A binder at this site on an ASCH domain-containing protein from Bifidobacterium faced a mixed chemical problem. A strand offered backbone groups for hydrogen bonding, while a nearby helix and its flanking loops placed hydrophobic side chains among acidic ones. Covering such a surface means burying the greasy parts while compensating polar groups for the water they lose.

The target sequence was: MKTVSLITAKIDSKIWPLIRDGKKHYEVRTRSFHSADFIHYVDSIHGYSLGTFALGASYHLQQDTLNCGDTPRDFAFSLSAITREEFDSIFPPDVTTFFVVRILQQVTELNDIFAEEAEQ

The starting binder was a nanobody of 122 residues: QVQLAESGGGLVQAGGSLRLSCAASGRTVNFDSMGWFRQAPGKERDFVAGINWEARIIYYADSVKGRFTITRDNYKNTLYLQMDSLKPEDTAVYYCKGRYRVPNTGGFENVWGQGTLVTVSS

Co-folded model of the target and the binder:
Amino acid sequence: MKTVSLITAKIDSKIWPLIRDGKKHYEVRTRSFHSADFIHYVDSIHGYSLGTFALGASYHLQQDTLNCGDTPRDFAFSLSAITREEFDSIFPPDVTTFFVVRILQQVTELNDIFAEEAEQ
Amino acid sequence: QVQLAESGGGLVQAGGSLRLSCAASGRTVNFDSMGWFRQAPGKERDFVAGINWEARIIYYADSVKGRFTITRDNYKNTLYLQMDSLKPEDTAVYYCKGRYRVPNTGGFENVWGQGTLVTVSS
Repeated sequence: MKTVSLITAKIDSKIWPLIRDGKKHYEVRTRSFHSADFIHYVDSIHGYSLGTFALGASYHLQQDTLNCGDTPRDFAFSLSAITREEFDSIFPPDVTTFFVVRILQQVTELNDIFAEEAEQ
Repeated sequence: QVQLAESGGGLVQAGGSLRLSCAASGRTVNFDSMGWFRQAPGKERDFVAGINWEARIIYYADSVKGRFTITRDNYKNTLYLQMDSLKPEDTAVYYCKGRYRVPNTGGFENVWGQGTLVTVSS
């Protein structure tokens, strides 16, 4: 038996297609991912399970850990694959440190317990 | 036809431990996955821990990894959740869930327990 950890994240309906379609490669948030192995997305309005993805490398972006030239906020934005307006609505302007994690392939073997109805 | 019943909830001080049990009764089914969820007052139900036997994976919510341990007694058809280093944030009603194949339909069904209350005081 392999033991893994997952985080559950609510995702906006405008952003979910970017994950689903492989266009958004990083999650960005203000708290550590704690070396989680997977992320499970649920719809932010209804709470329905949308999918589970493997997570790769995680990075803490703060001024002390970056080379000069980029702010942590600009670097996090560049990885986020969302518009500046969306990014600024999620992260207030006083937020200056970020955690990012690479989103890898979708996995299906973790979805069984999240199914809401009897299927197939 | 198949029923799940949780037990082992109660009041405990922060840093303490509890062991939850989830006993299956009624018709014998072959669960392909089982897990624990919890719901705090005014919040949505959150995943805690699960087992998928076919994939041979045990999975934990990040917030409980290292503190909680999910196990199954295959002989007694009972699922356990050992909860150590409990925090006030763990206060919730804990639910057991199982998923099994429905014979002759190709489909699956979920079954939930009634829940057991865990209260962690500071």

All structures and binding outcomes here were predicted by computation, and none was measured. Residues are numbered sequentially along each chain, without an antibody numbering scheme.

In the starting model, binder R56, I58, Y60 and D62 paired their backbone with the target strand at K2, V4 and L6. Binder framework residues F37 and F47 lay against target I113 and F114 in the helix, and the third complementarity-determining region (CDR3) reached target D112, I113 and A115. Each candidate was built on, and compared with, the best design so far, called the baseline.

The first candidate carried R101W, at a CDR3 arginine with no steady target contact. Predicted binding by this variant trailed that of the baseline by a wide margin. The model could no longer place the binder reliably on the target. Exchanging a flexible cation for a bulky ring may have disturbed the loop, but the contacts offered no explanation.

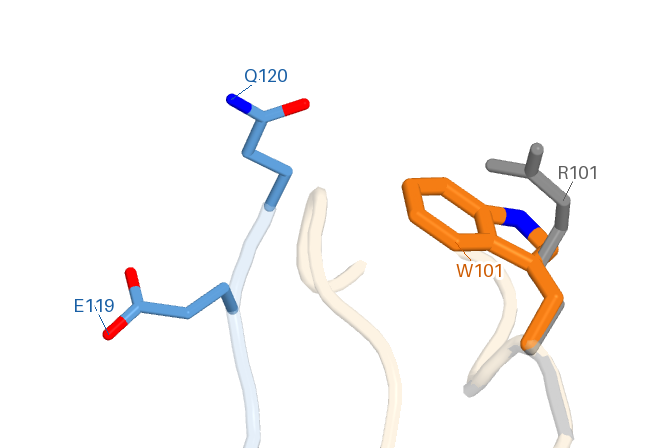
Binder R101W is overlaid on the earlier pose near target E119 and Q120, with the old side chain gray, the new one orange and target residues blue. Throughout, dashed lines are the polar contacts of just the one model drawn; some don't hold up in repeat predictions, and the text doesn't count them.

The mutation N110S shortened a CDR3 residue that hydrogen bonded to the backbone of target A115. In silico, it left affinity about the same, and it was not kept. The serine only grazed target A115 and E117. At target D112, binder S33 gained a hydrogen bond while binder R99 lost its salt bridge, so gains and losses may have roughly cancelled.

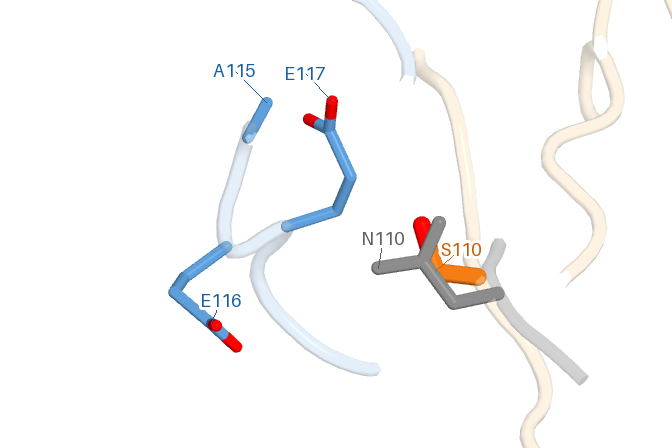
Binder N110S is shown with target A115, E116 and E117.

Next, F108Y added a hydroxyl to a CDR3 ring that had no lasting contact with the target. The modelled association seemed to hold, and the baseline stood. Tyrosine found no regular partner either, which probably explained why the extra polar group mattered little.

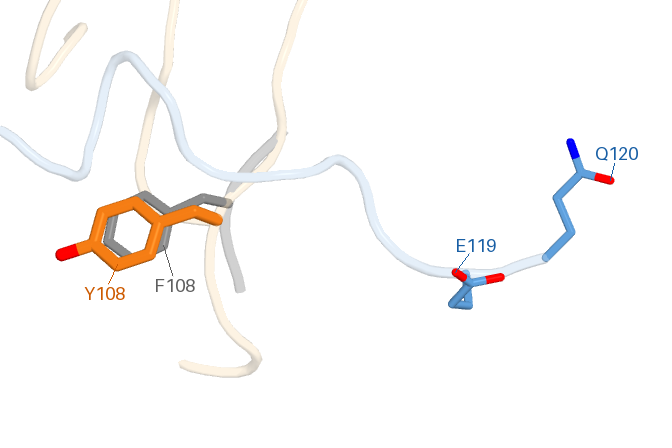
Binder F108Y appears with target E119 and Q120.

Another candidate combined R99M and R101N in CDR3. Binder R99 had rested against target D112 and formed a salt bridge with it, whereas R101 had no stable partner. This variant was predicted to bind far less tightly than the baseline, and no dependable arrangement of the complex emerged. Removing two positive charges near an acidic surface was a plausible cause, though neither mutation could be blamed alone.

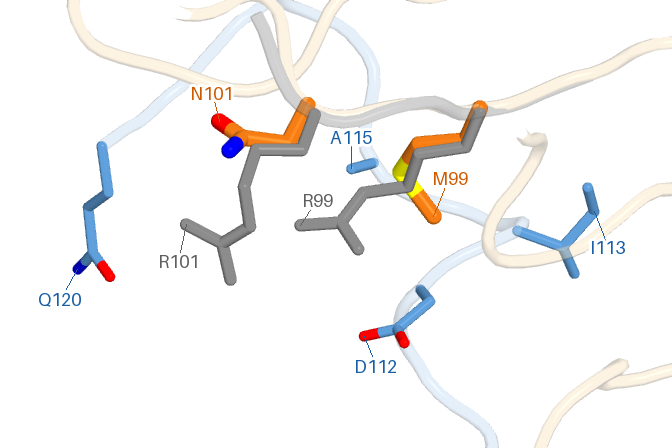
Binder R99M and R101N are overlaid on the earlier pose with target D112, I113, A115 and Q120.

The mutation T105S removed a methyl group from a CDR3 residue without a persistent target contact. The computed binding outlook was likely neutral, so the starting design remained the baseline. Serine also stayed clear of the target, consistent with a conservative change outside the interface.

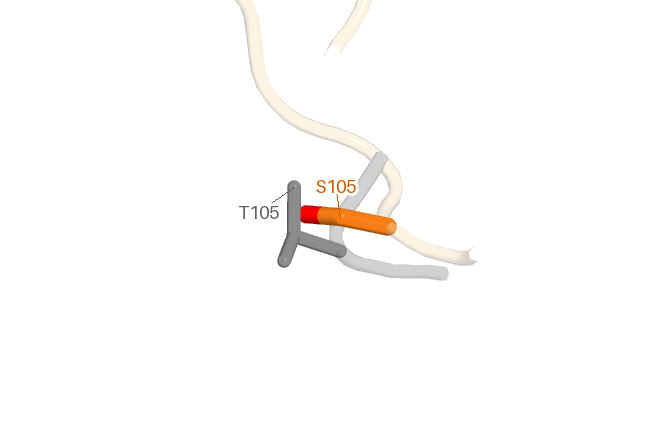
Binder T105S is shown with no target residue near enough to draw.

In CDR1, D32R reversed the charge of an aspartate that sat close to target D112. Relative to the baseline, it seemed to favor complex formation in the model, and it was carried forward. The arginine lay against target D112 and formed a salt bridge with it. Binder S33 also gained a hydrogen bond to that aspartate, and binder R99 gained contact with target A115. The likely reason was that one substitution both removed a repulsion and supplied an attraction, which makes neighboring like charges worth inspecting in any interface.

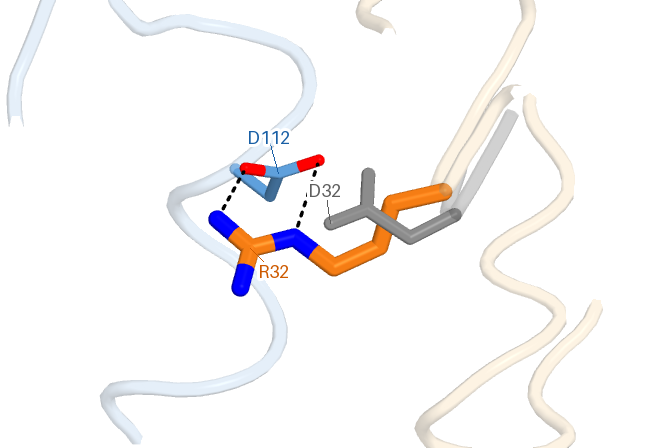
Binder D32R is shown beside target D112.

On this baseline, I51V trimmed a CDR2 side chain that touched target M1. Predicted binding resembled that of the baseline, and isoleucine stayed. Valine scarcely reached M1, and binder K65 lost a salt bridge to target D37. However, binder S33, R56 and N110 picked up contacts with target I113, M1 and E117, respectively, perhaps offsetting those losses.

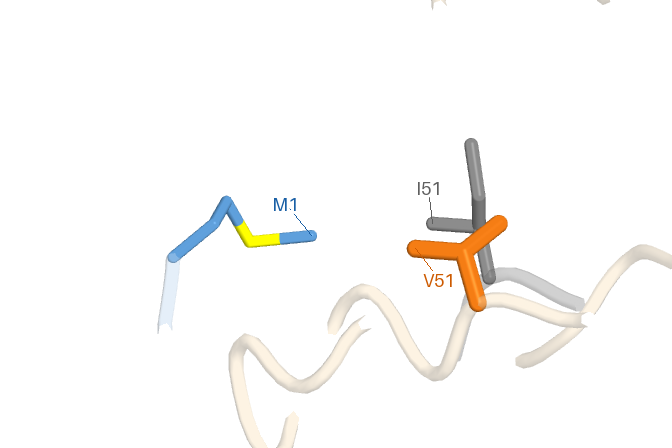
Binder I51V appears beside target M1.

The pair R99Y and N110T changed two CDR3 contacts. Binder R99 had touched target D112 and A115, with a salt bridge to the former, while N110 had hydrogen bonded to the A115 backbone. In silico, the pair raised affinity, and both mutations joined D32R in the baseline. Binder Y99 still lay against D112 and A115, and T110 now leaned on A115. Binder S33 and I57 gained packing with target D112 and V4, respectively, while R32 lost its packing with D112 but kept the salt bridge. With R32 supplying the countercharge, close fit may have been worth more here than the polar bonds given up, although the two mutations were not separated.

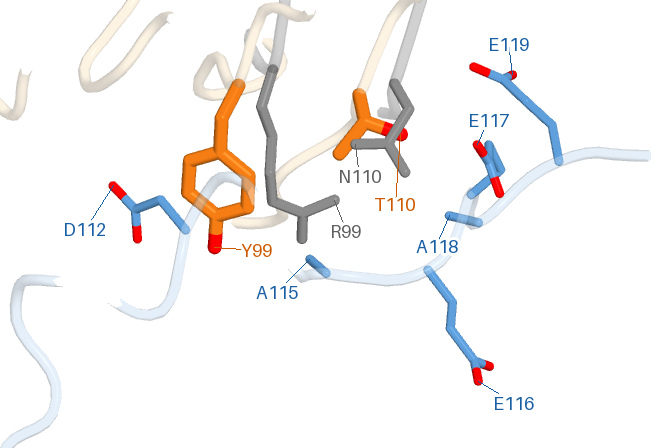
Binder R99Y and N110T are shown with target D112, A115, E116, E117, A118 and E119.

The mutation Y99N put a small amide in place of the ring that spanned target D112 and A115. The modelled association seemed to deteriorate sharply. Asparagine touched only D112. Although binder R32 regained packing there, binder S33, F47 and I57 lost theirs with target D112, I113 and V4, respectively. The shorter side chain apparently could not fill the space tyrosine had occupied.

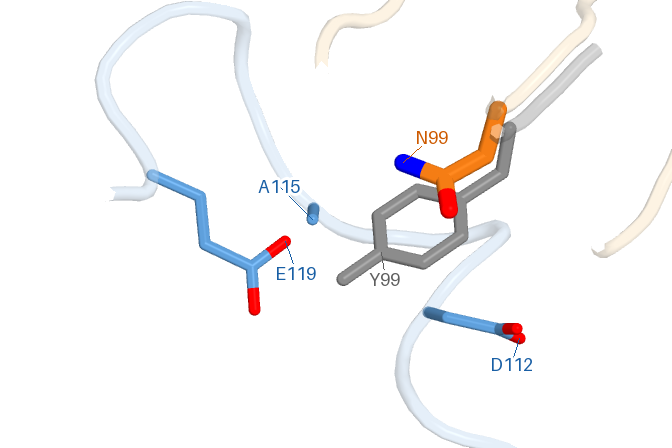
Binder Y99N appears with target D112, A115 and E119.

With Y99W, the same tyrosine over target D112 and A115 became a larger aromatic residue. The variant was predicted to bind less tightly than the baseline. Tryptophan retained D112 but missed A115, which binder F108 now touched, and binder I57 lost contact with target V4. Aromatic character alone thus seemed insufficient, and the shape of the ring or its hydroxyl probably mattered.

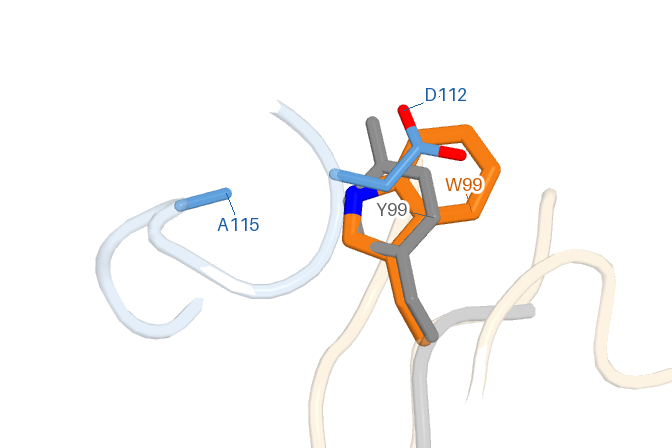
Binder Y99W is shown with target D112 and A115.

In the framework, F47Y added a hydroxyl to the ring nestled against target L6, I113 and F114. The computed binding outlook was likely neutral, and phenylalanine was retained. Tyrosine kept L6 and F114, exchanged I113 for target T8, and hydrogen bonded to the L6 backbone. Binder D62 meanwhile lost its own backbone bond to L6, so the new hydrogen bond may have been a trade with no net benefit.

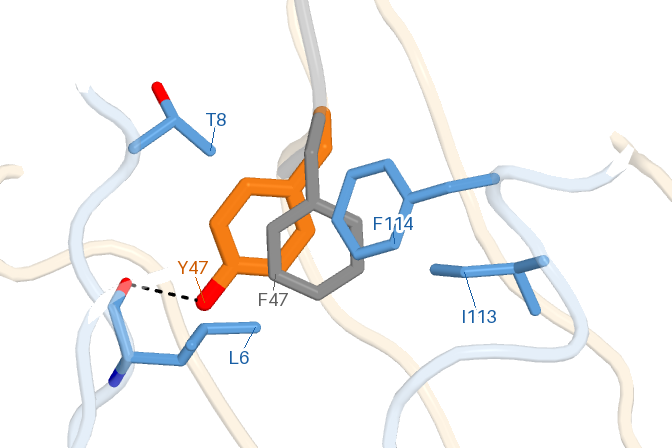
Binder F47Y is shown among target L6, T8, I113 and F114.

The next candidate joined F47L with Y100K. Binder F47 had contacted target L6, I113 and F114, while Y100 in CDR3 had no steady partner on the target. Relative to the baseline, the pair seemed to strongly disfavor complex formation in the model. No trustworthy placement of the binder was found. Leucine might have covered the hydrophobic patch poorly, or lysine might have altered the loop, but the two effects could not be distinguished.

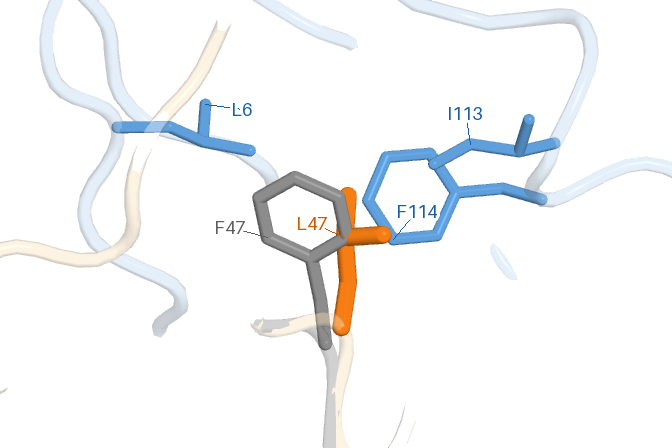
Binder F47L is overlaid on the earlier pose with target L6, I113 and F114.

Combining F47Y with Y99L altered both the ring on target L6, I113 and F114 and the ring on target D112 and A115. Predicted binding fell far behind that of the baseline. Binder Y47 touched L6, T8 and F114, this time without the hydrogen bond, and L99 reached only D112. Since F47Y alone had been tolerated, suspicion fell on the leucine and its missing A115 contact, although the mutations might have interacted.

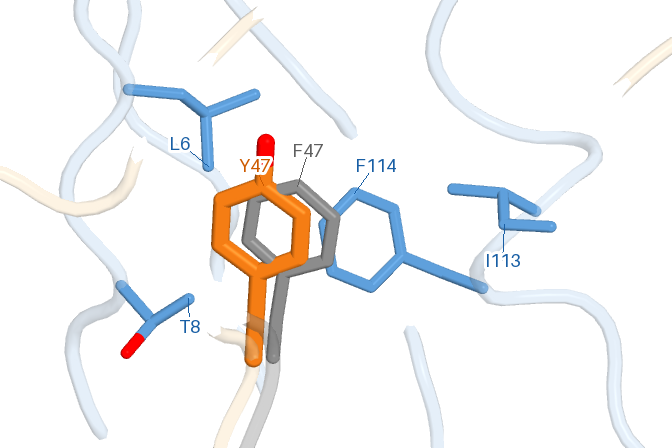
Binder F47Y, from the candidate also carrying Y99L, appears with target L6, T8, I113 and F114.

Another pairing was N52H with Y99K. Binder N52 in CDR2 had hydrogen bonded to the backbone of target E109, and Y99 had covered target D112 and A115. In silico, the pair lowered affinity greatly. Histidine touched E109 and D112 without that hydrogen bond. Lysine lay against D112, forming a salt bridge and a bond to its backbone, but missed A115. Binder S33, F47 and I57 also lost packing with target D112, L6 and V4, respectively. An added charge pair apparently could not make up for these losses, though each mutation's share remained unknown.

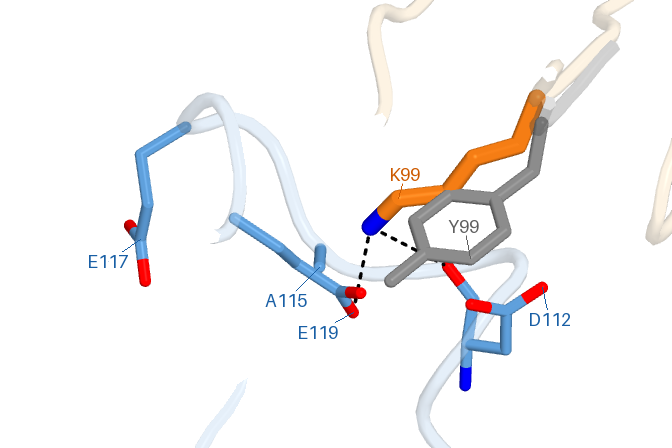
Binder Y99K, from the candidate also carrying N52H, is shown with target D112, A115, E117 and E119.

The mutation F47V placed a small branched side chain where the framework ring had met target L6, I113 and F114. The modelled association seemed to deteriorate severely. Valine reached only F114, and binder S33 lost its packing with target D112. Because tyrosine had given up I113 without a penalty, the likelier problem was the loss of a broad ring able to span L6 and F114.

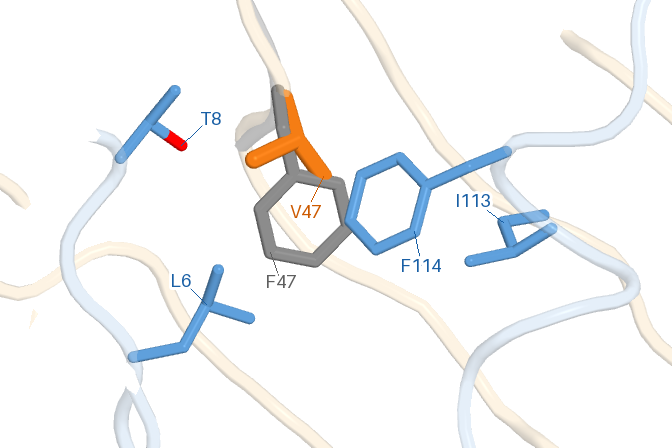
Binder F47V appears among target L6, T8, I113 and F114.

The mutation Y99V introduced valine at the CDR3 position that covered target D112 and A115. This variant was expected to bind less tightly than the baseline. Valine touched target D112 and I113 but not A115, while binder S33 and I57 lost packing with target D112 and V4. Every replacement of Y99 had thus given up its A115 contact, suggesting a shared cause, although the contacts did not clearly explain why the penalties differed in size.

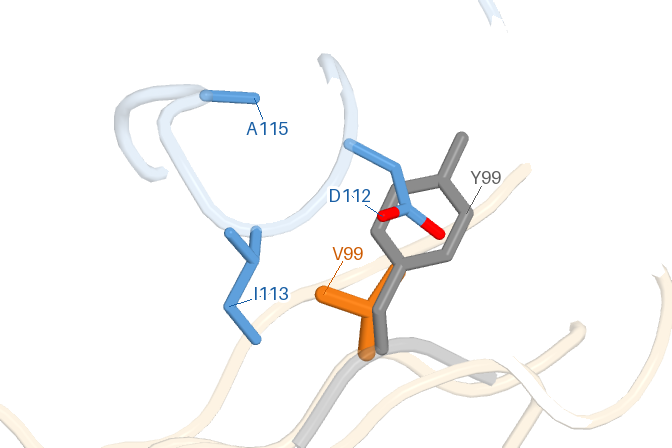
Binder Y99V is shown with target D112, I113 and A115.

The best design overall carried D32R, R99Y and N110T. It was predicted to bind far better than the starting nanobody, and its interface was modelled with confidence.

Its sequence was: QVQLAESGGGLVQAGGSLRLSCAASGRTVNFRSMGWFRQAPGKERDFVAGINWEARIIYYADSVKGRFTITRDNYKNTLYLQMDSLKPEDTAVYYCKGYYRVPNTGGFETVWGQGTLVTVSS

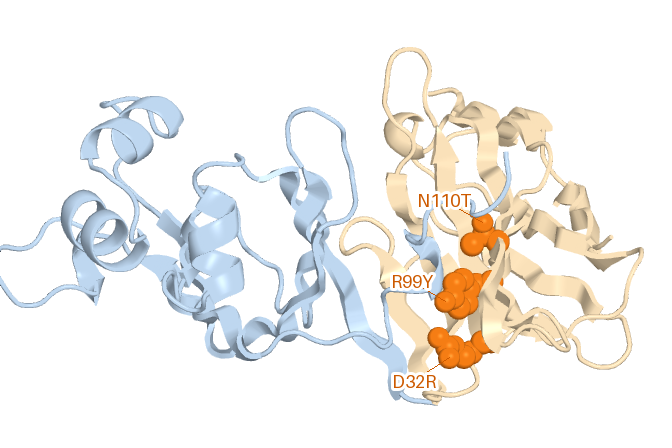
The whole final complex is shown with the target pale blue, the binder pale orange and the side chains that differ from the start as orange spheres.

Taken together, the predictions favored a binder that held both the strand and the helix. Binder R56, I58, Y60 and D62 supplied backbone pairing along the strand, F37 and Y59 covered hydrophobic residues in and beside the helix, and K97 bonded to the backbone of target I113 and A115. These positions were never varied, so their side-chain preferences remained untested.

Among the binder positions explored, the predictions favored a positive side chain at 32 facing target D112, and an aromatic ring at 47, either phenylalanine or tyrosine, across target L6 and F114. They also favored tyrosine at 99 over target D112 and A115, accompanied by threonine at 110. Conservative changes at binder 51, 105 and 108 offered no predicted gain. The models argued against an acid at binder 32, a small side chain at 47 and every tested replacement of Y99. They also counselled against disturbing binder R101, since both candidates that changed it fared badly even though it made no steady contact with the target.